Side-chain choices in a minibinder for a laminin G domain-containing protein

The target was a laminin G domain-containing protein from Acidobacteriota, possibly one domain of a longer chain. Its site comprised a hydrophobic N-terminal helix and a neighboring patch of nonpolar and charged residues.

Target sequence: MKLVAILATAAAILSAADTLEIFGRQWIVPVATDWQVVQEDGTQVLRLVKNRGPLPGPRRPIQFALADARDLGDVTVELDVKPLGSSLLLVFAYRDEAHFNYAHLSTDTAVKQPAHNGIFHVYGGERVRISADRGPAAFHERGRWHHVKLTHDAATGAVGVIVDGESVPALQAVDLSLGTGKVGVGSFDETGEFKNIRITTTESGSVQR

Starting binder, with 64 residues and three helices: MSAADQALLSDALDMLEIAIQESPEGKNGPDAKKLRRIIKMFYEAFESGDFSEARDAYEEFLNS

In silico complex, binder last:
């Protein structure tokens, strides 16, 4: 690796903006250099390009793209998702790096991998499963697009996920401890792609995109 | 410092360690010495929470 390229890469990391624009909205991206916006077949794709190993501290995801900084109430997130490894996630009720919920979608069932294929809760510490630990895997296959719909009702705390038109029993839960918050996409530690993200709400004040 | 910021900084510091090994005047040359000082300043900034001096030093290095 040439010295000039090394120094430029370090400078880019140290000065990277923590926002990006895609799908008609602005996103907060805390680990900005893990993400790229690319073109595939005439459409924009948000690609997570870096696997990450464990970091010090509690085991929870850090690789997010969060919909612009407005708090959302009741929300529907509809998108196409392509896992390049086994798993990706949808984050919801996000307040900060230590307070959020996420739906972990995987090619593995929870029986095979207990930290996979479920709704997980982060409240100051390590993630904790709050959904049933059985039922079919959310993703059918690596490297293929799946159509995904997440709904979250902040008043009841109910969340559910539909993949390719089918409810996923392991991706249903109730949590009243976090309420409203940001939504987004991401990963615990694996790569993948997202496209055609549409976020809608039934509560006042939210921008529809 | 958030976990996301720690991850990004760790990536950058790893790149600076590689830059030291690739320095044209070798590991004891003037560029390598400056980079070691800058890396040390970044580690000290982890403890203090103030990165302004470390960033300024690195920017000055890049413009020199």
């Amino acid at each position: 690796m040439k010295l000039v390229a090394i120094l430029a890469t370090a400078a880019a990391i140290l000065s990277a903006a923590d926002t990006l624009e895609i799908f008609g909205r602005q996103w907060i991206v805390p680990v900005a250099t893990d993400w790229q916006v690319v073109q595939e077949d005439g459409t924009q794709v948000l690609r997570l390009v870096k696997n990450r190993g464990p970091l010090p501290g509690p085991r929870r995801p850090i690789q997010f793209a969060l919909a612009d900084a407005r708090d959302l109430g009741d929300v529907t997130v509809e998108l196409d998702v392509k896992p390049l490894g086994s798993s990706l996630l949808l984050v919801f009720a996000y307040r900060d790096e230590a307070h959020f919920n996420y739906a972990h979608l995987s090619t593995d069932t929870a029986v095979k991998q207990p930290a996979h294929n479920g709704i997980f809760h982060v409240y100051g510490g390590e993630r904790v499963r709050i959904s049933a630990d059985r039922g079919p895997a959310a993703f059918h296959e690596r490297g293929r697009w799946h159509h995904v719909k997440l709904t979250h009702d902040a008043a009841t705390g109910a969340v559910g996920v539909i993949v390719d038109g089918e409810s996923v029993p392991a991706l249903q839960a109730v949590d009243l401890s976090l309420g409203t918050g940001k939504v987004g996409v991401g990963s615990f530690d694996e790569t993948g792609e997202f496209k055609n993200i549409r976020i809608t709400t039934t509560e006042s004040g939210s921008v529809q995109r | 410092m958030s976990a996301a910021d720690q991850a990004l900084l760790s990536d950058a510091l790893d790149m600076l360690e590689i830059a030291i090994q690739e320095s044209p005047e070798g590991k004891n040359g003037p560029d390598a010495k400056k980079l070691r000082r800058i890396i040390k300043m970044f580690y000290e900034a982890f403890e203090s929470g103030d990165f302004s001096e470390a960033r300024d030093a690195y920017e000055e290095f890049l413009n020199s």

All structures and binding effects here were computed rather than measured, and may be mistaken. Each trial was compared with the working design, the best so far.

The first trial, R37K, changed an arginine in the binder's second helix that had no steady contact with the target. Predicted affinity was essentially unchanged, and Arg37 stayed. Lysine made no steady contact either, so a neutral result was reasonable for this exchange of positive side chains.

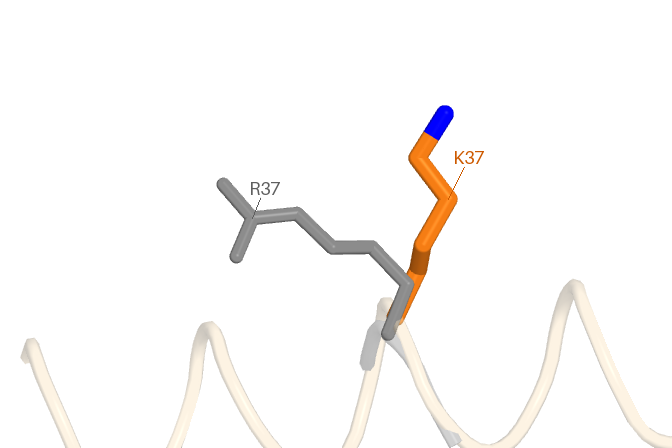
R37K, with no target residue close enough to draw; close-ups show the old side chain in gray, the new in orange and target residues in blue. These views use one predicted model apiece and draw its polar contacts as dashes; only those that persist from model to model count as bonds in the text.

In the same helix, L35I replaced a leucine resting against target Leu7. The mutation was computed to be favorable and entered the working design. Isoleucine only grazed target Leu3 and Leu7. Binder Ala12 gained contact with target Ala10, while binder Ala19, Phe42 and Tyr58 each lost a contact. These shifts did not readily explain the gain.

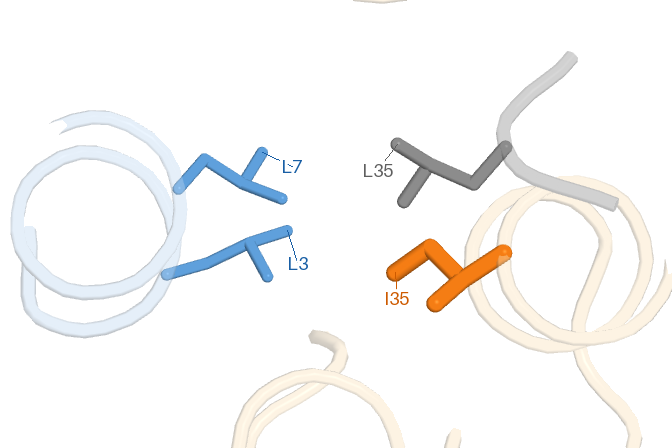
L35I beside target Leu3 and Leu7.

Next came A7Y, S23F and F61M together. Binder Ala7 had lightly touched target Val31, Arg52, Leu55 and Ile62, Ser23 had brushed target Leu3, and Phe61 had lain against target Leu7. Predicted affinity decreased sharply, and all were discarded. No reliable binding arrangement emerged. Tyrosine may have crowded the space around position 7, but its effect was not isolated.

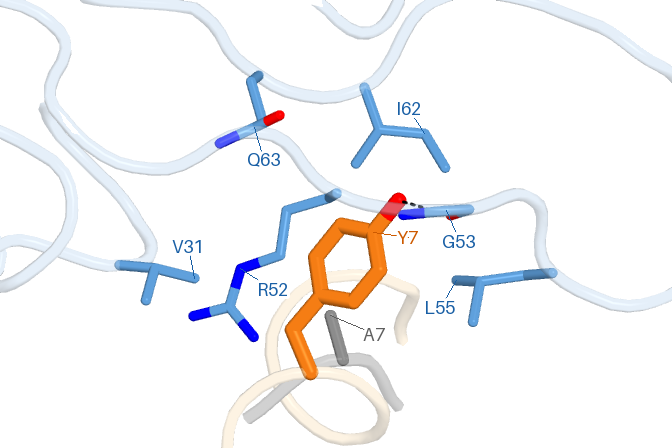
A7Y near target Val31, Arg52, Leu55 and Ile62.

F42L changed a second-helix phenylalanine that by now only skimmed target Leu14. This was computed to be unfavorable, so Phe42 remained. Leucine did nestle against target Leu14, and binder Ala19 regained target Leu7, but binder Tyr58 lost its contact with target Leu14. The local improvement may have cost a better fit nearby.

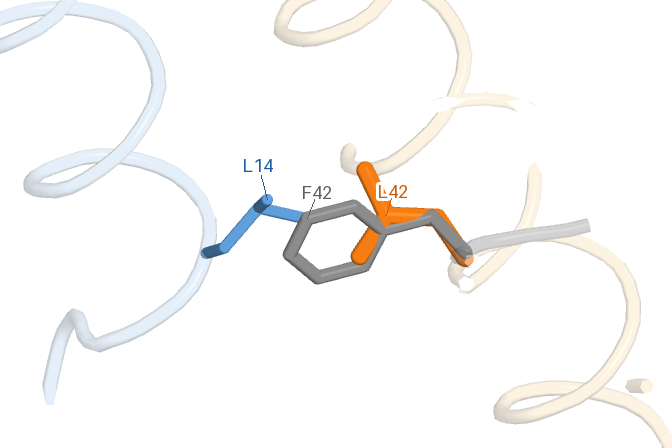
F42L beside target Leu14, with the old binder superimposed on the new pose.

In the third helix, Y58L replaced a tyrosine that touched target Leu7, Ala11 and Leu14 and hydrogen-bonded to the backbone of that Leu7. Predicted affinity increased, and the mutation was kept. Leucine gave up the hydrogen bond and sat against target Leu7, Ala10 and Ala11. Binder Ala19 and Ile35 settled onto target Leu7, and Phe42 onto target Leu14. The smaller side chain probably let the helices fit together more closely.

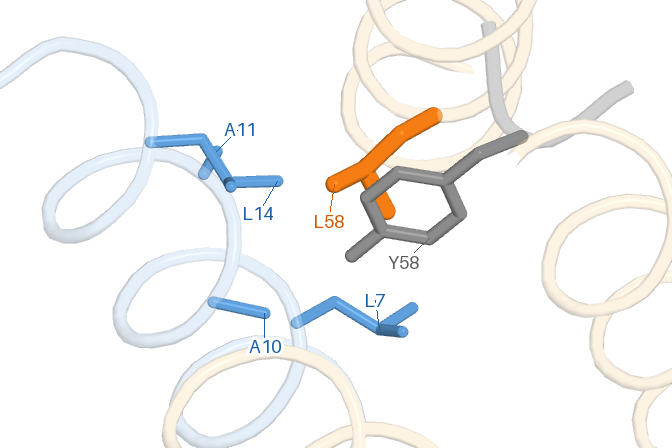
Y58L among target Leu7, Ala10, Ala11 and Leu14.

The following trial combined A4F, F42L and R55H. Binder Ala4 had contacted target Pro30, Phe42 had contacted target Leu14, and Arg55 had made glancing contact with target Leu14 and Ser15. The set was computed to be favorable and was carried forward whole. Phe4 spread across target Pro30, Val31, Ile62, Phe64 and Glu97, Leu42 held target Leu14, and His55 lay against target Ala11, Leu14 and Ser15. Covering a largely nonpolar patch with an aromatic ring was a plausible benefit, though no single mutation could be credited. F42L, unfavorable alone earlier, might have been helpful here or merely offset.

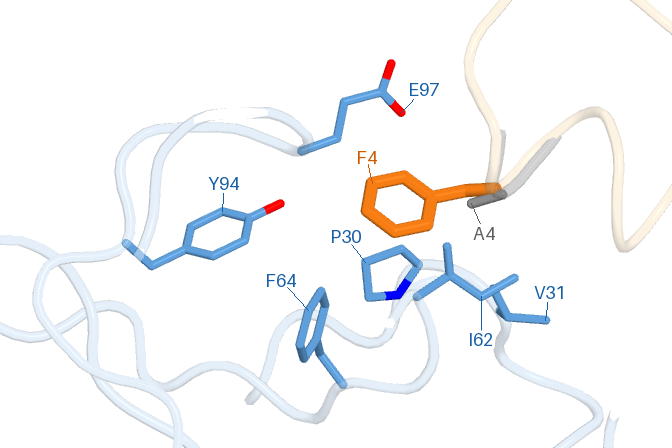
A4F with target Pro30, Val31, Ile62, Phe64, Tyr94 and Glu97.

F4S, S23D and L42S then altered the binder's ring on the target Pro30 patch, its loop serine near target Leu3, and its leucine on target Leu14. A large decrease in predicted affinity followed, and none was retained. The complex could not be modelled with confidence. Serine at positions 4 and 42 probably left nonpolar surface uncovered, although the new aspartate could also have contributed.

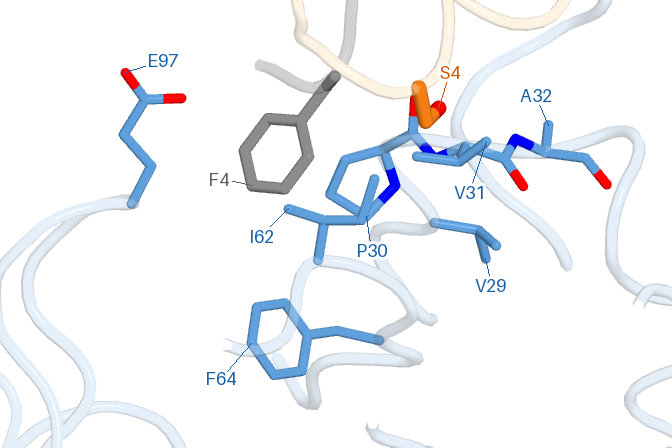
F4S near target Pro30, Val31, Ile62 and Phe64, with the variant superimposed on the earlier pose.

A19N changed a first-helix alanine that sat against target Ile6 and Leu7. It was computed to be strongly unfavorable, and alanine stayed. No dependable pose was found. Asparagine is larger and needs hydrogen-bond partners, which those hydrocarbon side chains could not supply, so either bulk or polarity may have been responsible.

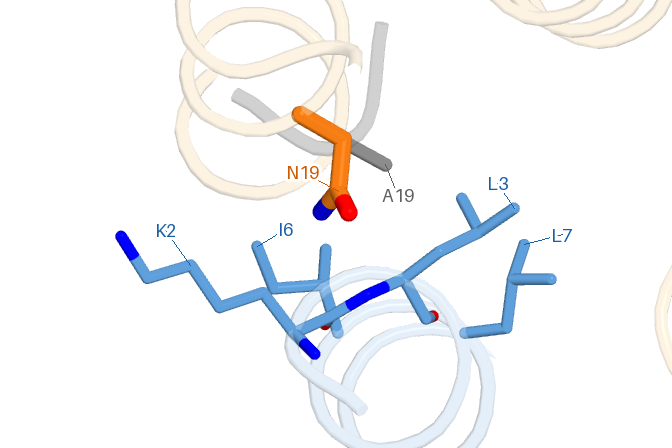
A19N near target Leu3, Ile6 and Leu7.

Another trial joined L8F, E22Q and L42M. Binder Leu8 had touched target Ile13 and Val31, Glu22 had touched target Ile6, and Leu42 had touched target Leu14. Predicted affinity decreased greatly, leaving the working design as it was. The binder's placement became uncertain. Phenylalanine may have been too large for position 8, but the other mutations could not be excluded as causes.

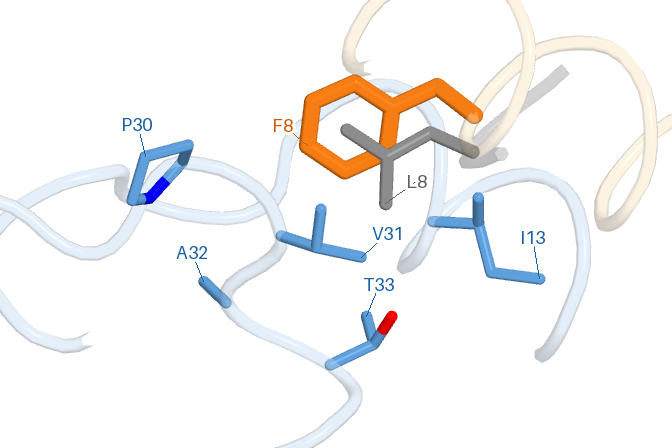
L8F near target Ile13, Pro30, Val31 and Thr33.

D31E, L42E and L62Y were tried together. Binder Asp31 had rested on target Leu3, Leu42 on target Leu14, and Leu62 on target Val4, Leu7 and Ala8. The combination was computed to be highly unfavorable and was dropped. Glu31 kept its contact and Tyr62 additionally reached target Ala11, but Glu42 scarcely met target Leu14. Binder Ala19 also lost target Leu7, and His55 lost target Ser15. Placing a carboxylate beside a leucine was a likely cost, though not one tested alone.

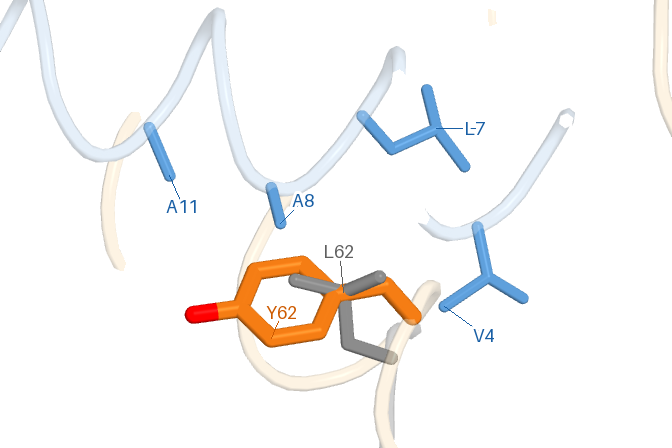
L62Y with target Val4, Leu7, Ala8 and Ala11.

A19E returned to the binder alanine facing target Ile6 and Leu7. Predicted affinity decreased steeply, and the mutation was rejected. No trustworthy arrangement remained. Glutamate favors helices more than asparagine does, so the shared result suggested a problem with fitting a larger, polar group against this surface.

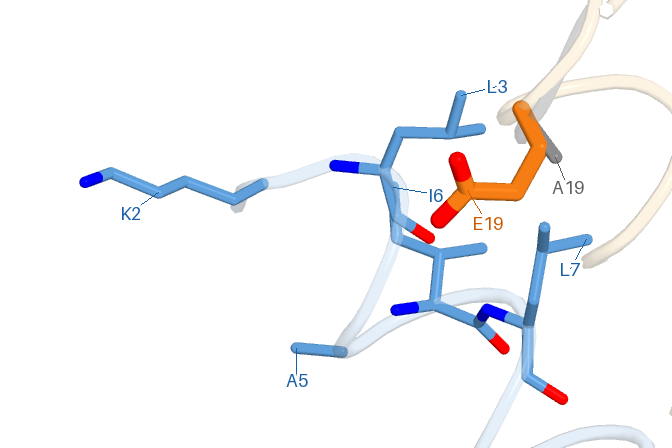
A19E near target Leu3, Ile6 and Leu7, with the variant superimposed on the earlier pose.

M15K replaced a first-helix methionine lying along target Ile6, Thr9 and Ala10. The change was computed to be very unfavorable, so Met15 was kept. The model gave no clear binding mode. Lysine is similarly long and flexible, but its charged tip would probably lose hydration here with no acidic partner to compensate.

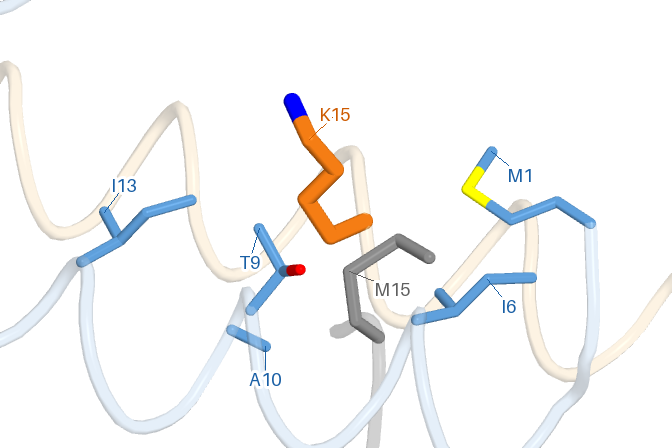
M15K near target Ile6, Thr9, Ala10 and Ile13.

L8V changed the binder leucine touching target Ile13 and Val31. Predicted affinity increased, and Val8 joined the working design. Valine kept target Ile13 but no longer reached target Val31. The lost contact did not explain the gain. Relief of crowding was one possibility, consistent with the decrease in the trial containing L8F.

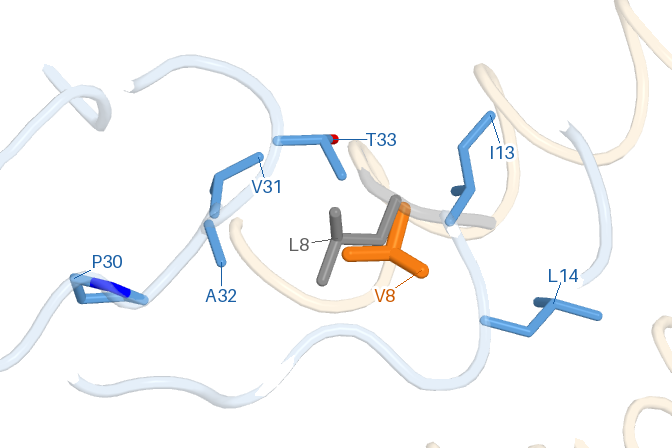
L8V beside target Ile13 and Val31.

S23Y, F51S and L62F followed as a set. Binder Ser23 had grazed target Leu3, Phe51 had leaned on target Leu14, and Leu62 had met target Val4, Leu7 and Ala8. Together they were computed to be strongly unfavorable and were set aside. The pose was no longer credible. Removing the ring from target Leu14 or adding bulk at the other positions could each have mattered.

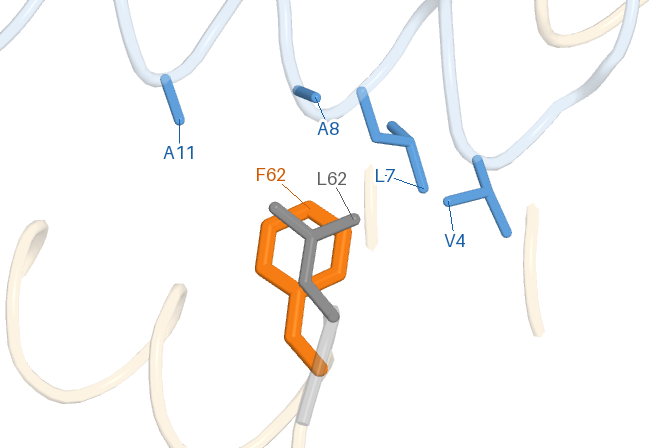
L62F near target Val4, Leu7, Ala8 and Ala11, with the variant superimposed on the earlier pose.

L58I exchanged the binder leucine on target Leu7, Ala10 and Ala11 for its isomer. Predicted affinity held about level, and Leu58 stayed. Isoleucine met the same residues, while binder Phe61 gained target Leu3. Size and hydrophobicity apparently mattered more here than branching.

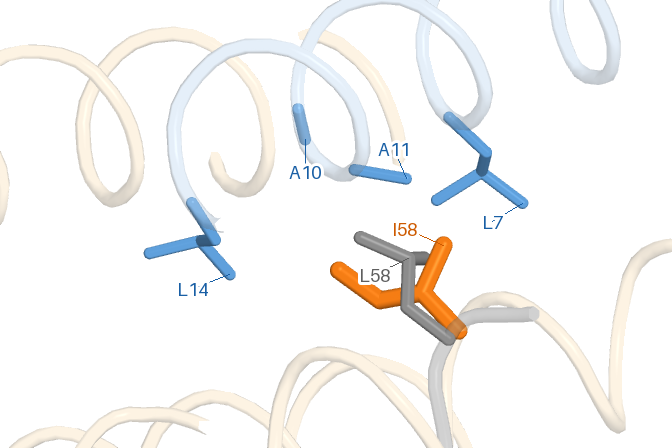
L58I among target Leu7, Ala10, Ala11 and Leu14.

P24E replaced a binder loop proline in faint contact with target Leu3. There was a large decrease in predicted affinity, and proline was retained. The binder could not be placed reliably. So light a contact hardly explained this, but proline's backbone restraint may have shaped the loop between the first and second helices.

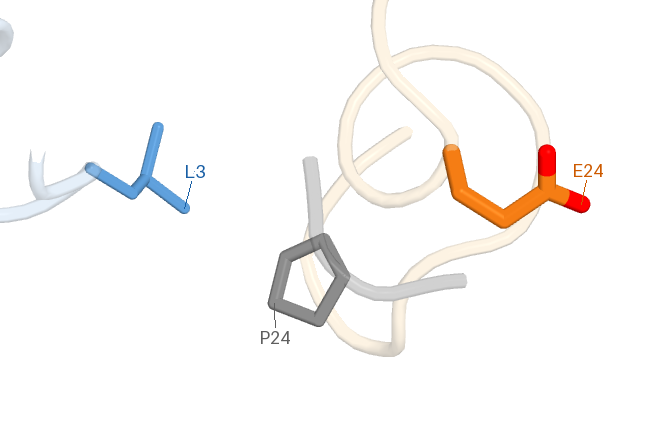
P24E near target Leu3, with the variant superimposed on the earlier pose.

The best design overall came from the L8V trial and carried A4F, L8V, L35I, F42L, R55H and Y58L. Its predicted affinity was far above that of the starting binder, and its interface was modelled with confidence.

Final binder: MSAFDQAVLSDALDMLEIAIQESPEGKNGPDAKKIRRIIKMLYEAFESGDFSEAHDALEEFLNS

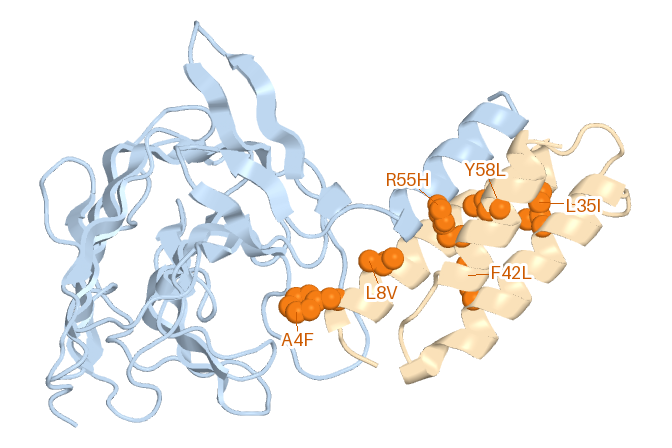
The final complex, with the target in pale blue, the binder in pale orange and side chains that differ from the start as orange spheres.

For this target, the predictions favored close nonpolar coverage of the N-terminal helix. Binder Met15 and the small Ala19 covered target Ile6, while Ile35, Phe61 and Leu62 gathered around target Leu7. Position 58 did best with a medium aliphatic side chain, leucine or isoleucine. Valine suited position 8 against target Ile13, and binder Leu42, Phe51 and His55 surrounded target Leu14. On the neighboring patch, the favored design placed Phe4 over target Pro30, Val31, Ile62 and Phe64. It also retained binder Asp11's salt bridges to target Lys50 and Arg52 and a backbone hydrogen bond from binder Ala3 to target Glu97, though neither position was varied.

The predictions argued against lysine at binder position 15, larger polar residues at 19, and trading Pro24 for glutamate. Less certainly, since these changes came in groups, they discouraged aromatic rings at 7, 8, 23 and 62 and polar replacements at 4, 42 and 51.